Scientist: The target is a DUF2750 domain-containing protein from an unclassified Acinetobacter.

Target sequence: MSDFIVTEQQIKAILALDGESRYRHFIKEVVGKDEIWVLGTEDSWHLVGDENEDELLPIWPAKEYVQLYADSRNILDAKPFSVSLEDFMLKHVEGLLDDNLGIAVFMTPDGAGTTPSLKQFVGDI

Starting minibinder: NEPSFRVRARELSPAERERDRRDFRRDLERVRVELDAFLRFPRSDDDYSDFRRRIFRVALRLVERKYRRRGLLDDDAAALIRELKRVVDER

Modelled complex:
Amino acid sequence: MSDFIVTEQQIKAILALDGESRYRHFIKEVVGKDEIWVLGTEDSWHLVGDENEDELLPIWPAKEYVQLYADSRNILDAKPFSVSLEDFMLKHVEGLLDDNLGIAVFMTPDGAGTTPSLKQFVGDI
Amino acid sequence: NEPSFRVRARELSPAERERDRRDFRRDLERVRVELDAFLRFPRSDDDYSDFRRRIFRVALRLVERKYRRRGLLDDDAAALIRELKRVVDER
């Protein structure tokens, strides 16, 4: 009981950090674990849009955050997937460039997130 | 008594070690193949080319770090990684 409550409070505390702090936490965690998490299906990954019609790939540092986002948005037909960090760099950054897509780093259930350029993101890894 | 659940994860079986070596070879081969493809099709856009080279440097560093932490980075693998890094840095 108490361990579950403490873990949930830790997740809530991380989600409540400002965008810069969540971004730094994201970088540290994905570099340490060698993986990035996305939301999707076997055939496609879920995208979000900003007010300028730009499409962004949301990415997270762990499965639990993806599931919280999906639950908050009532997204039922997609699941968390992990991608190795090196595959993300080699294949998916190129795919994002080719498709004119950006990234939304560590989106919270209430829709906050950080939108670095891909160049800045690769430099921060 | 309940058996220890963490010993196999830390003391890899021969089969687990061989799977990890296959995964390592696959990861390095993927980087090599993508790098070779990039070099065969030179772009006139210097900014794009510089960015792609940075991506390759990052990917090689990540693969090297991942497998060093697992004790799988032998002399042959290290030499291949050094060669690939050298190739990335040639203009």
């Amino acid at each position: 009981m108490s361990d579950f409550i403490v873990t949930e409070q830790q997740i809530k505390a991380i989600l409540a950090l400002d965008g810069e702090s969540r971004y730094r936490h994201f970088i540290k965690e994905v570099v340490g674990k060698d993986e990035i998490w996305v939301l999707g299906t076997e055939d496609s990954w879920h995208l979000v849009g900003d007010e300028n019609e730009d499409e962004l790939l949301p990415i997270w540092p762990a499965k639990e955050y993806v599931q919280l986002y999906a639950d908050s948005r009532n997204i039922l037909d997609a699941k968390p997937f992990s991608v190795s960090l090196e595959d993300f760099m080699l294949k998916h950054v190129e795919g994002l460039l080719d498709d004119n897509l950006g990234i939304a780093v560590f989106m919270t259930p209430d829709g906050a997130g950080t939108t670095p350029s891909l160049k800045q993101f690769v430099g921060d890894i | 008594n309940e058996p220890s659940f963490r010993v196999r994860a830390r003391e890899l079986s021969p089969a687990e070690r061989e799977r990890d070596r296959r995964d390592f070879r696959r990861d390095l081969e993927r980087v090599r193949v993508e790098l070779d493809a990039f070099l065969r099709f030179p772009r006139s856009d210097d900014d794009y080319s510089d960015f792609r080279r940075r991506i390759f440097r990052v990917a090689l560093r990540l693969v090297e770090r991942k497998y060093r932490r697992r004790g799988l980075l032998d002399d042959d693998a290290a030499a291949l990684i050094r060669e690939l890094k050298r190739v990335v840095d040639e203009r």

Every structure and binding outcome here comes from computation rather than measurement.

The first candidate is Arg86→Ala, in the binder's fourth helix, where the arginine has no lasting contact with the target. Is that a predicted gain, loss or wash?

Colleague: A wash. Alanine makes no lasting contact either, so the position probably matters little. The starting design remains the parent sequence.

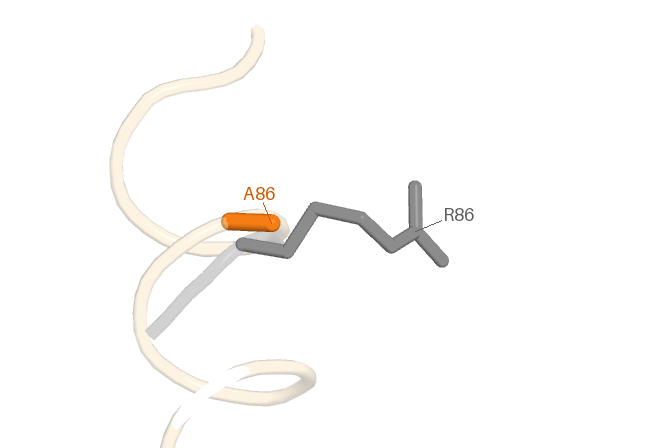
Arg86→Ala has no target residue near enough to draw; close-ups show old side chains in gray, new ones in orange and target residues in blue. In every panel, a dashed line is a polar contact in that particular model; the text follows the consensus of the predictions, so the two can differ.

Scientist: Next come Phe51→Ile, Arg65→Phe and Lys66→Asp, in helix 3. Phe51 lies against the target's Val93, Leu97, Leu118, Lys119 and Val122. Arg65 touches target Val31 and hydrogen-bonds to its backbone, while Lys66 forms a salt bridge with target Glu86. Which is predicted to bind more tightly, candidate or parent?

Colleague: The parent, by far. The candidate has no reliable placement on the target. An aspartate facing Glu86 could turn attraction into repulsion, but the swaps can't be judged separately.

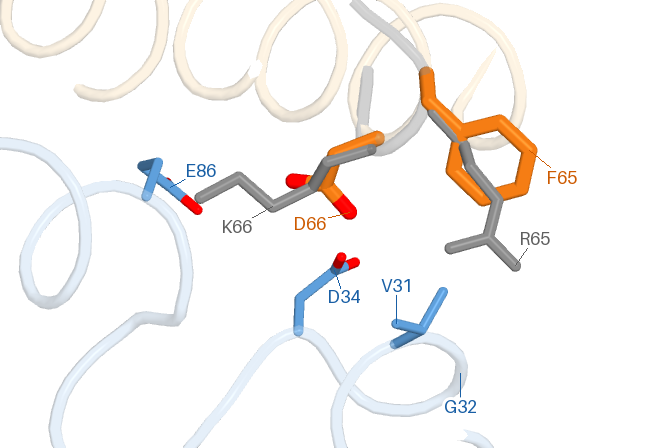
Arg65→Phe and Lys66→Asp, overlaid on the parent's pose, with target Val31, Gly32, Asp34 and Glu86.

Scientist: Take Ile55→Phe, Phe56→Tyr and Arg65→Met. Ile55 meets the target's Met89, Val93 and Val122, Phe56 its Leu90, and Arg65 its Val31. Is the modelled complex favoured or disfavoured?

Colleague: Strongly disfavoured, and again the docking is uncertain. A ring at 55 may crowd a closely packed spot, though the other swaps could contribute.

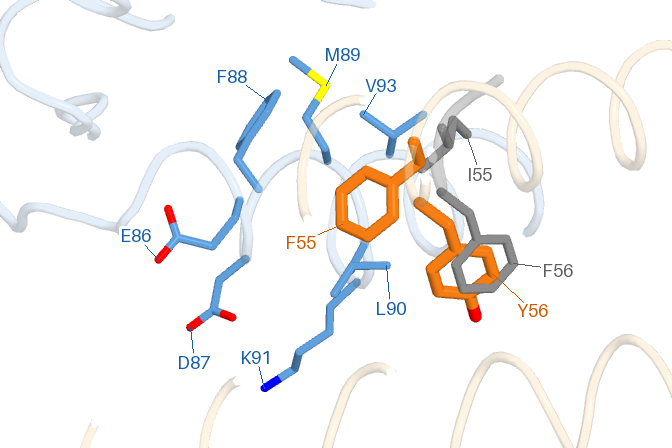
Ile55→Phe and Phe56→Tyr, overlaid on the parent's pose, near target Glu86, Met89, Leu90 and Val93.

Scientist: How would you characterise Lys66→Arg, at the salt bridge to target Glu86?

Colleague: Predicted binding is impaired. Arginine keeps both the charge and the bridge, so the contacts don't explain the drop.

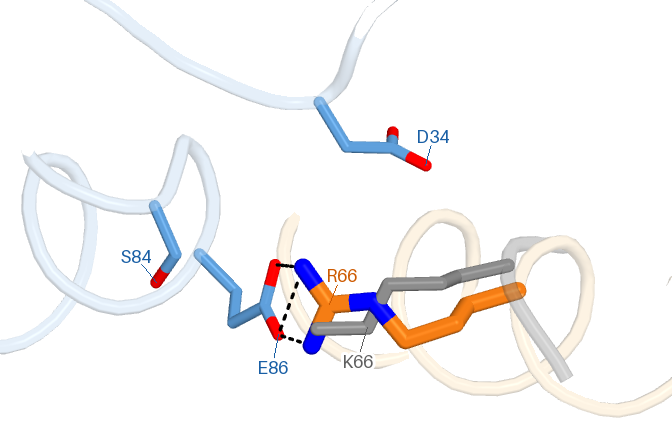
Lys66→Arg with target Asp34, Ser84 and Glu86.

Scientist: Now Asp27→Ser, Arg54→Leu and Glu90→Ala. Asp27, in helix 2, sits near the like-charged target Glu86. Arg54, in helix 3, rests on target Val122, and Glu90 is in a loop with no stable contact. Gain, loss or wash?

Colleague: A predicted gain, and this becomes the parent sequence. Ser27 hydrogen-bonds to Glu86, Leu54 keeps the Val122 contact, and Ala90 stays out of the interface. The binder's Arg30 adds a bridge to Glu86, and its Tyr48 engages target Glu94 and Leu97, although some packing against both glutamates goes. Relieving repulsion and giving Val122 a nonpolar neighbour could both help, but neither is isolated.

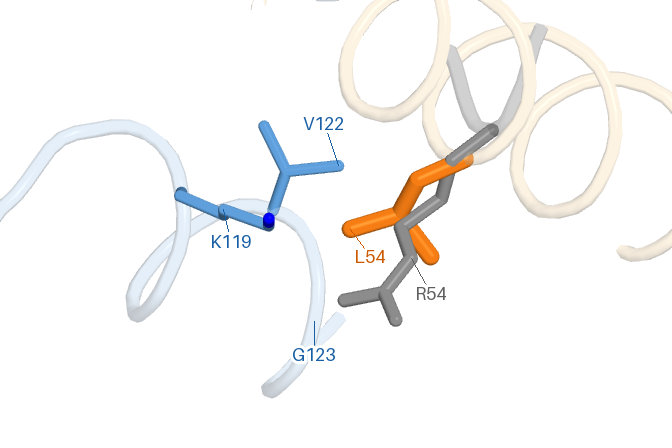
Arg54→Leu with target Lys119, Val122 and Gly123.

Scientist: Consider Asn1→Leu, Tyr48→Trp and Leu54→Lys. Asn1 has no regular partner. Tyr48, in helix 3, hydrogen-bonds to target Glu94 and touches Leu97, and Leu54 touches target Val122. Does the candidate or the parent bind more tightly?

Colleague: The parent is expected to. Trp48 and Lys54 still reach Leu97 and Val122, but the hydrogen bond disappears, as do the binder's Arg30 bridge to Glu86 and Val58 contact with Val122. Losing the hydroxyl and putting charge beside a nonpolar residue are both plausible costs.

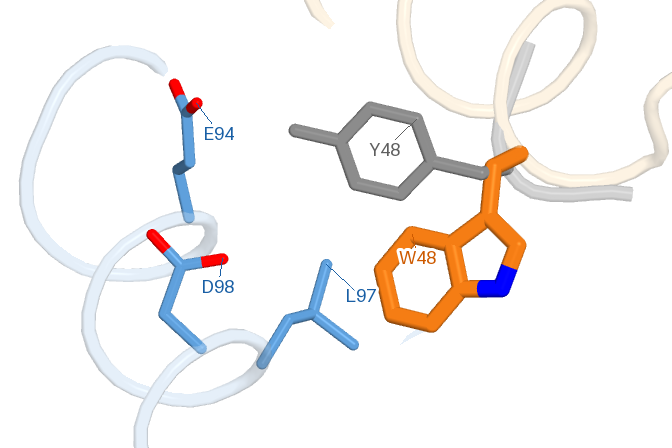
Tyr48→Trp with target Glu94, Leu97 and Asp98.

Scientist: What about Arg30→Asn with Arg65→Asn? From helix 2, Arg30 bridges the target's Glu86 and Asp87 and leans on its Leu90. Arg65 touches target Val31. Is association favoured or disfavoured?

Colleague: Disfavoured in the prediction. Neither asparagine holds a contact. They are probably too short, and at 30 the charge that complements the acidic pair is gone.

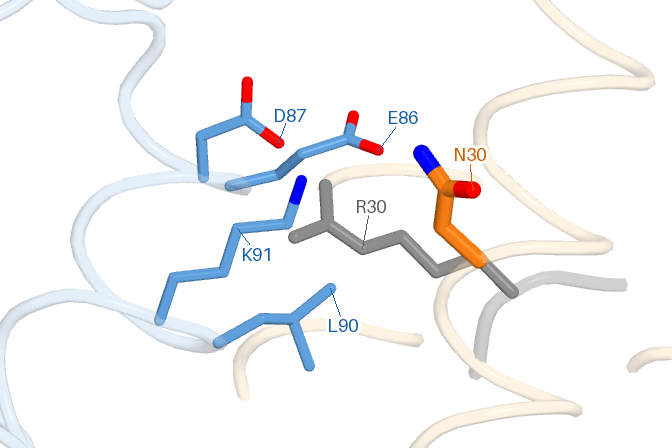
Arg30→Asn with target Glu86, Asp87, Leu90 and Lys91.

Scientist: Characterise Glu34→His, Phe56→Tyr and Arg65→Val. The binder's Glu34, in helix 2, only grazes target Leu90. Phe56 sits against that leucine, and Arg65 against target Val31.

Colleague: Impaired binding is predicted. His34 packs against Leu90 and hydrogen-bonds to its backbone, and Tyr56 keeps its contact. But Val65 doesn't hold Val31, and the binder's Lys66 loses its bridge to Glu86. Those losses may outweigh the additions.

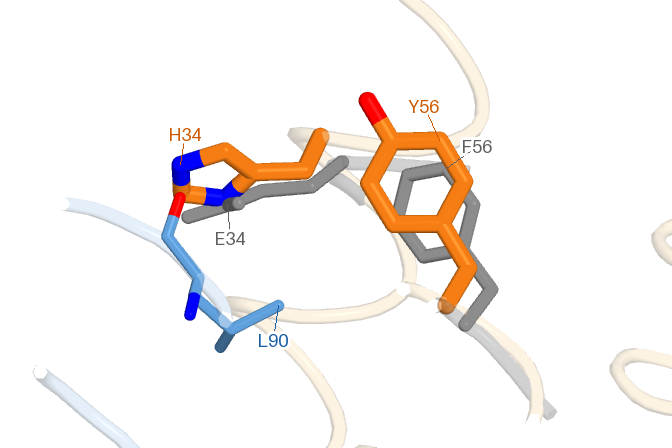
Phe56→Tyr and Glu34→His with target Leu90.

Scientist: A quick check on Leu54→Asn alone, where leucine lies on target Val122: gain, loss or wash?

Colleague: A computed loss. Asparagine just brushes Val122, and the binder's Val58 loses that contact too. Together with the lysine candidate, this suggests that 54 prefers a hydrophobic side chain.

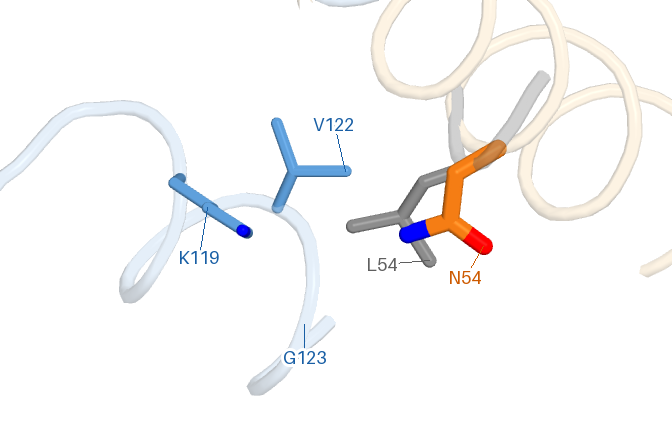
Leu54→Asn with target Lys119, Val122 and Gly123.

Scientist: Glu34→Lys reverses the charge of the residue skimming target Leu90. Which binds more tightly, this or the parent?

Colleague: The parent, as modelled. Lys34 makes fuller contact with Leu90, but the binder's Tyr48 trades target Glu94 for Asp98, Phe51 leaves Val93, and Lys66 leaves Glu86. The local gain seems to unsettle contacts elsewhere.

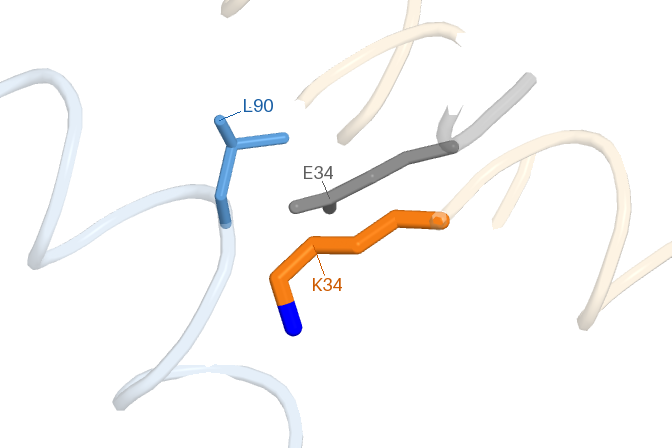
Glu34→Lys with target Leu90.

Scientist: Next are Asn1→Thr, Arg30→Met and Ala59→Gln. Asn1 has no fixed partner, Arg30 pairs with the target's Glu86 and Asp87 and touches Leu90, and Ala59, in helix 3, lies by that leucine. Is the complex favoured or disfavoured?

Colleague: Heavily disfavoured, by prediction. Thr1 stays free, and Met30 keeps Leu90 but cannot form salt bridges. Gln59 touches Glu86 and hydrogen-bonds to its backbone. As with asparagine at 30, the missing charge is a suspect, though a polar group at 59 could also cost something.

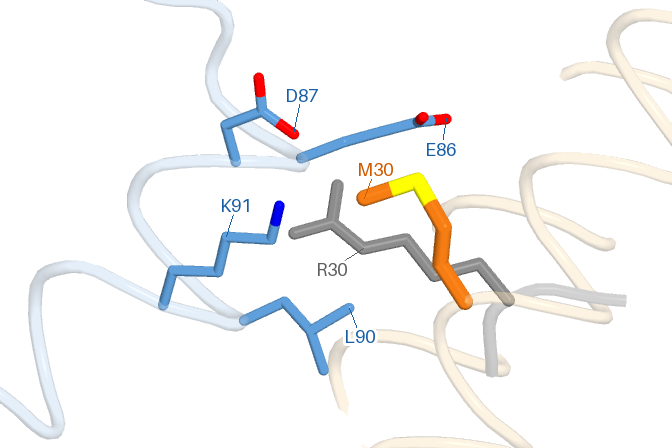
Arg30→Met with target Glu86, Asp87, Leu90 and Lys91.

Scientist: How do Glu34→Asp and Phe51→Lys fare? Glu34 is at the fringe of target Leu90, while Phe51 covers the target patch formed by Val93, Leu97, Leu118, Lys119 and Val122.

Colleague: Predicted binding is severely impaired. Asp34 has no lasting contact, and Lys51 retains only Leu97. The binder's Tyr48 and Lys66 also lose their links to Glu94 and Glu86. The likeliest cause is the cost of burying a charge in that largely hydrophobic patch.

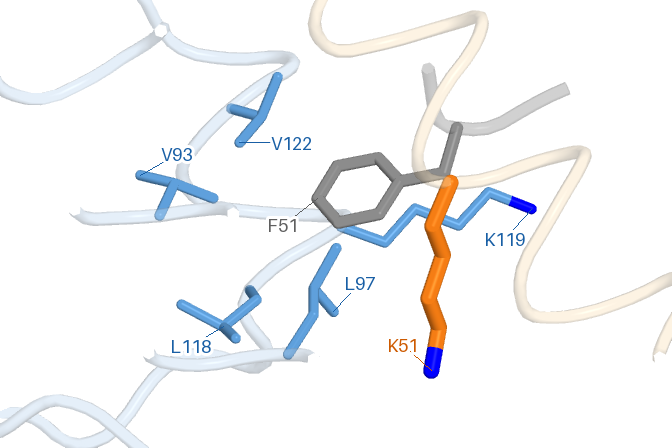
Phe51→Lys with target Val93, Leu97, Leu118, Lys119 and Val122.

Scientist: Then Phe51→Leu with Ile55→Val. Phe51 occupies that same patch, and in this parent Ile55 touches target Val93 and Val122. Gain, loss or wash?

Colleague: A predicted gain, giving a new parent sequence. Leu51 keeps all of phenylalanine's partners, and Val55 meets the target's Met89, Leu90 and Val122. The binder's Arg43 gains a bridge to Asp98, and its Arg52 a hydrogen bond to the Leu90 backbone. Smaller hydrophobic residues may let the helix seat better, though the credit belongs to the pair.

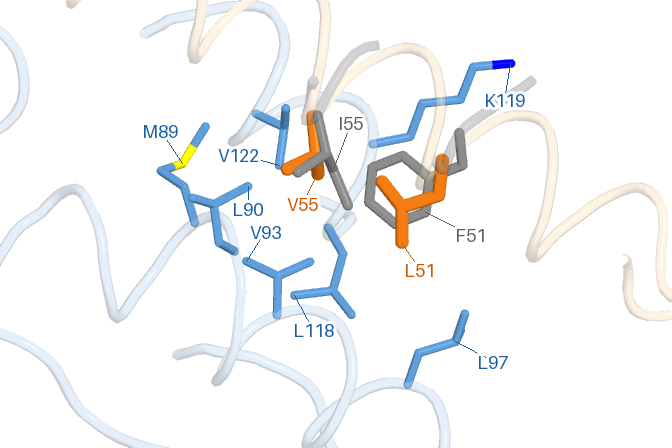
Phe51→Leu and Ile55→Val with target Met89, Leu90, Val93, Leu97, Leu118, Lys119 and Val122.

Scientist: Compare Ala59→Met with that parent, whose alanine hardly reaches target Leu90. Which binds more tightly?

Colleague: The methionine candidate is predicted to, and it becomes the parent sequence. Met59 packs against the target's Glu86, Met89 and Leu90, although the binder's Leu62 lets go of Leu85. A long, flexible, nonpolar side chain probably fills space that alanine leaves empty. Glutamine is similar in length but polar, which may be part of why its candidate differs.

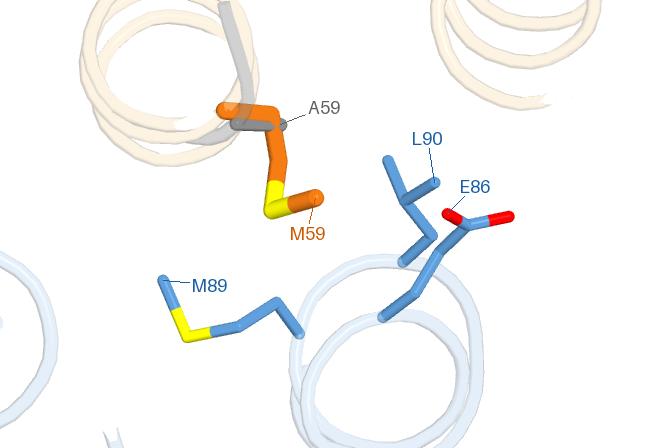
Ala59→Met with target Glu86, Met89 and Leu90.

Scientist: Ser44→Asp changes a binder loop residue with no persistent target contact. Is complex formation favoured or disfavoured?

Colleague: Neither; the prediction is about the same. Aspartate finds no partner either, and the parent keeps its serine.

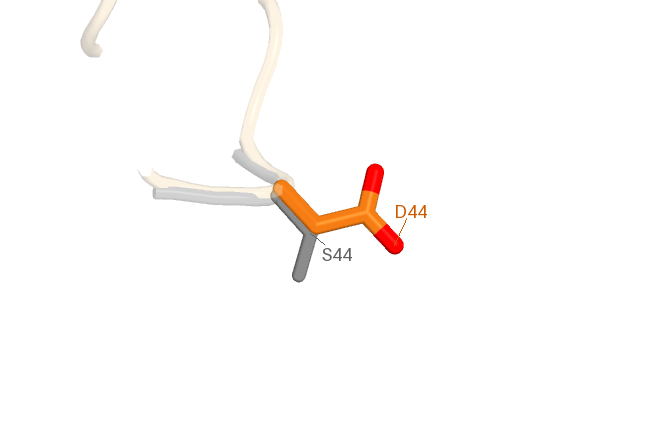
Ser44→Asp, with no target residue close enough to show.

Scientist: Characterise Glu34→His, Tyr48→Arg and Arg52→Leu. Glu34 grazes target Leu90. Tyr48 touches target Glu94 and Leu97, hydrogen-bonding to the former. Arg52, in helix 3, bridges Glu94 and bonds to the Leu90 backbone.

Colleague: Modelled binding is impaired. His34 again packs against Leu90 and bonds to its backbone, while the binder's Val55 loses that leucine. Arg48 touches Leu97 and bridges Asp98, and Leu52 merely rests against Glu94. Taking two polar partners from Glu94 may be the cost.

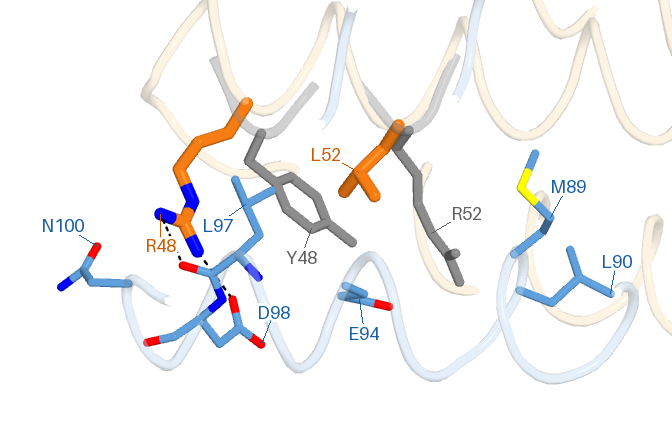
Tyr48→Arg and Arg52→Leu with target Met89, Leu90, Glu94, Leu97, Asp98 and Asn100.

Scientist: And Tyr48→Arg by itself, replacing the tyrosine on target Glu94 and Leu97: gain, loss or wash?

Colleague: A predicted loss. Arg48 keeps the packing and bridges both Glu94 and Asp98, but the binder's Arg43 loses its bridges to those same residues, so the new charge may simply displace an existing one. Tryptophan and arginine both lack tyrosine's hydroxyl, which may be what suits this site.

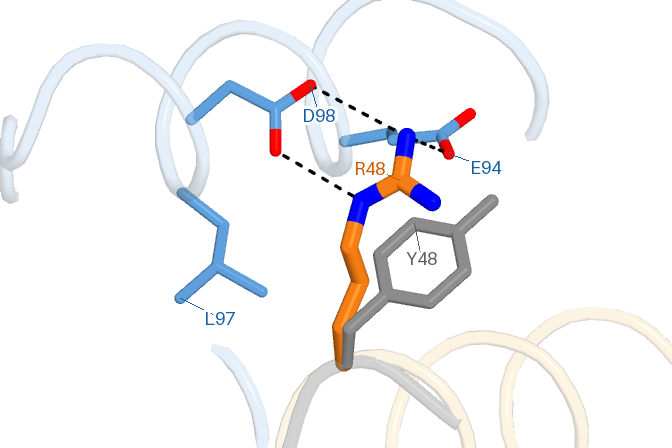
Tyr48→Arg with target Glu94, Leu97 and Asp98.

Scientist: Which design is best overall?

Colleague: The one carrying Asp27→Ser, Phe51→Leu, Arg54→Leu, Ile55→Val, Ala59→Met and Glu90→Ala. It is predicted to bind far better than the start, with a confidently modelled interface.

Final sequence: NEPSFRVRARELSPAERERDRRDFRRSLERVRVELDAFLRFPRSDDDYSDLRRLVFRVMLRLVERKYRRRGLLDDDAAALIRELKRVVDAR

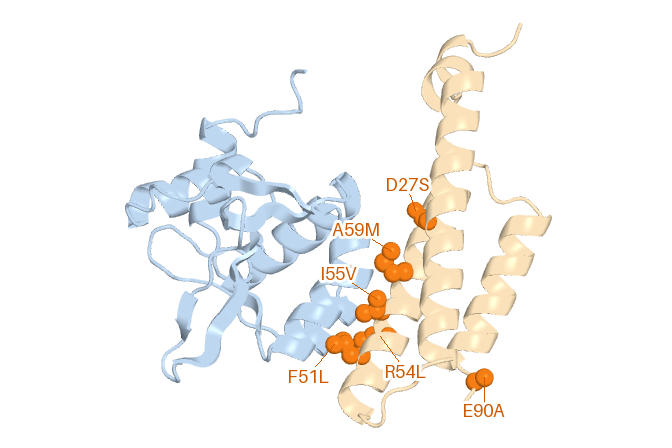
The final complex, with the target in pale blue, the binder in pale orange and side chains that differ from the start as orange spheres.

Scientist: So what does this target want from a binder?

Colleague: The predictions favour a hydrophobic face on helix 3. The binder's Leu51, Leu54, Val55, Phe56, Val58, Met59 and Leu62 cover the target's Met89, Leu90, Val93, Leu97, Leu118, Val122 and Ile125. Modest aliphatic side chains suit 51, 54 and 55, and a longer one suits 59.

Around that face, they favour partners for the target's acids: Ser27 and Arg30 at Glu86, with Arg30 also reaching Asp87; Arg43, Tyr48 and Arg52 at Glu94, with Arg43 also reaching Asp98; and Lys66, which pairs with target Asp34 in the final model.

They argue against charge at 51, polar residues at 54, bulk at 55, a neutral residue at 30 and acids facing Glu86, though much of that evidence comes from combined swaps. Every candidate replacing the binder's Glu34, Tyr48, Arg65 or Lys66 is predicted to bind less well, even where it adds contacts, so a new contact is best judged alongside what it displaces.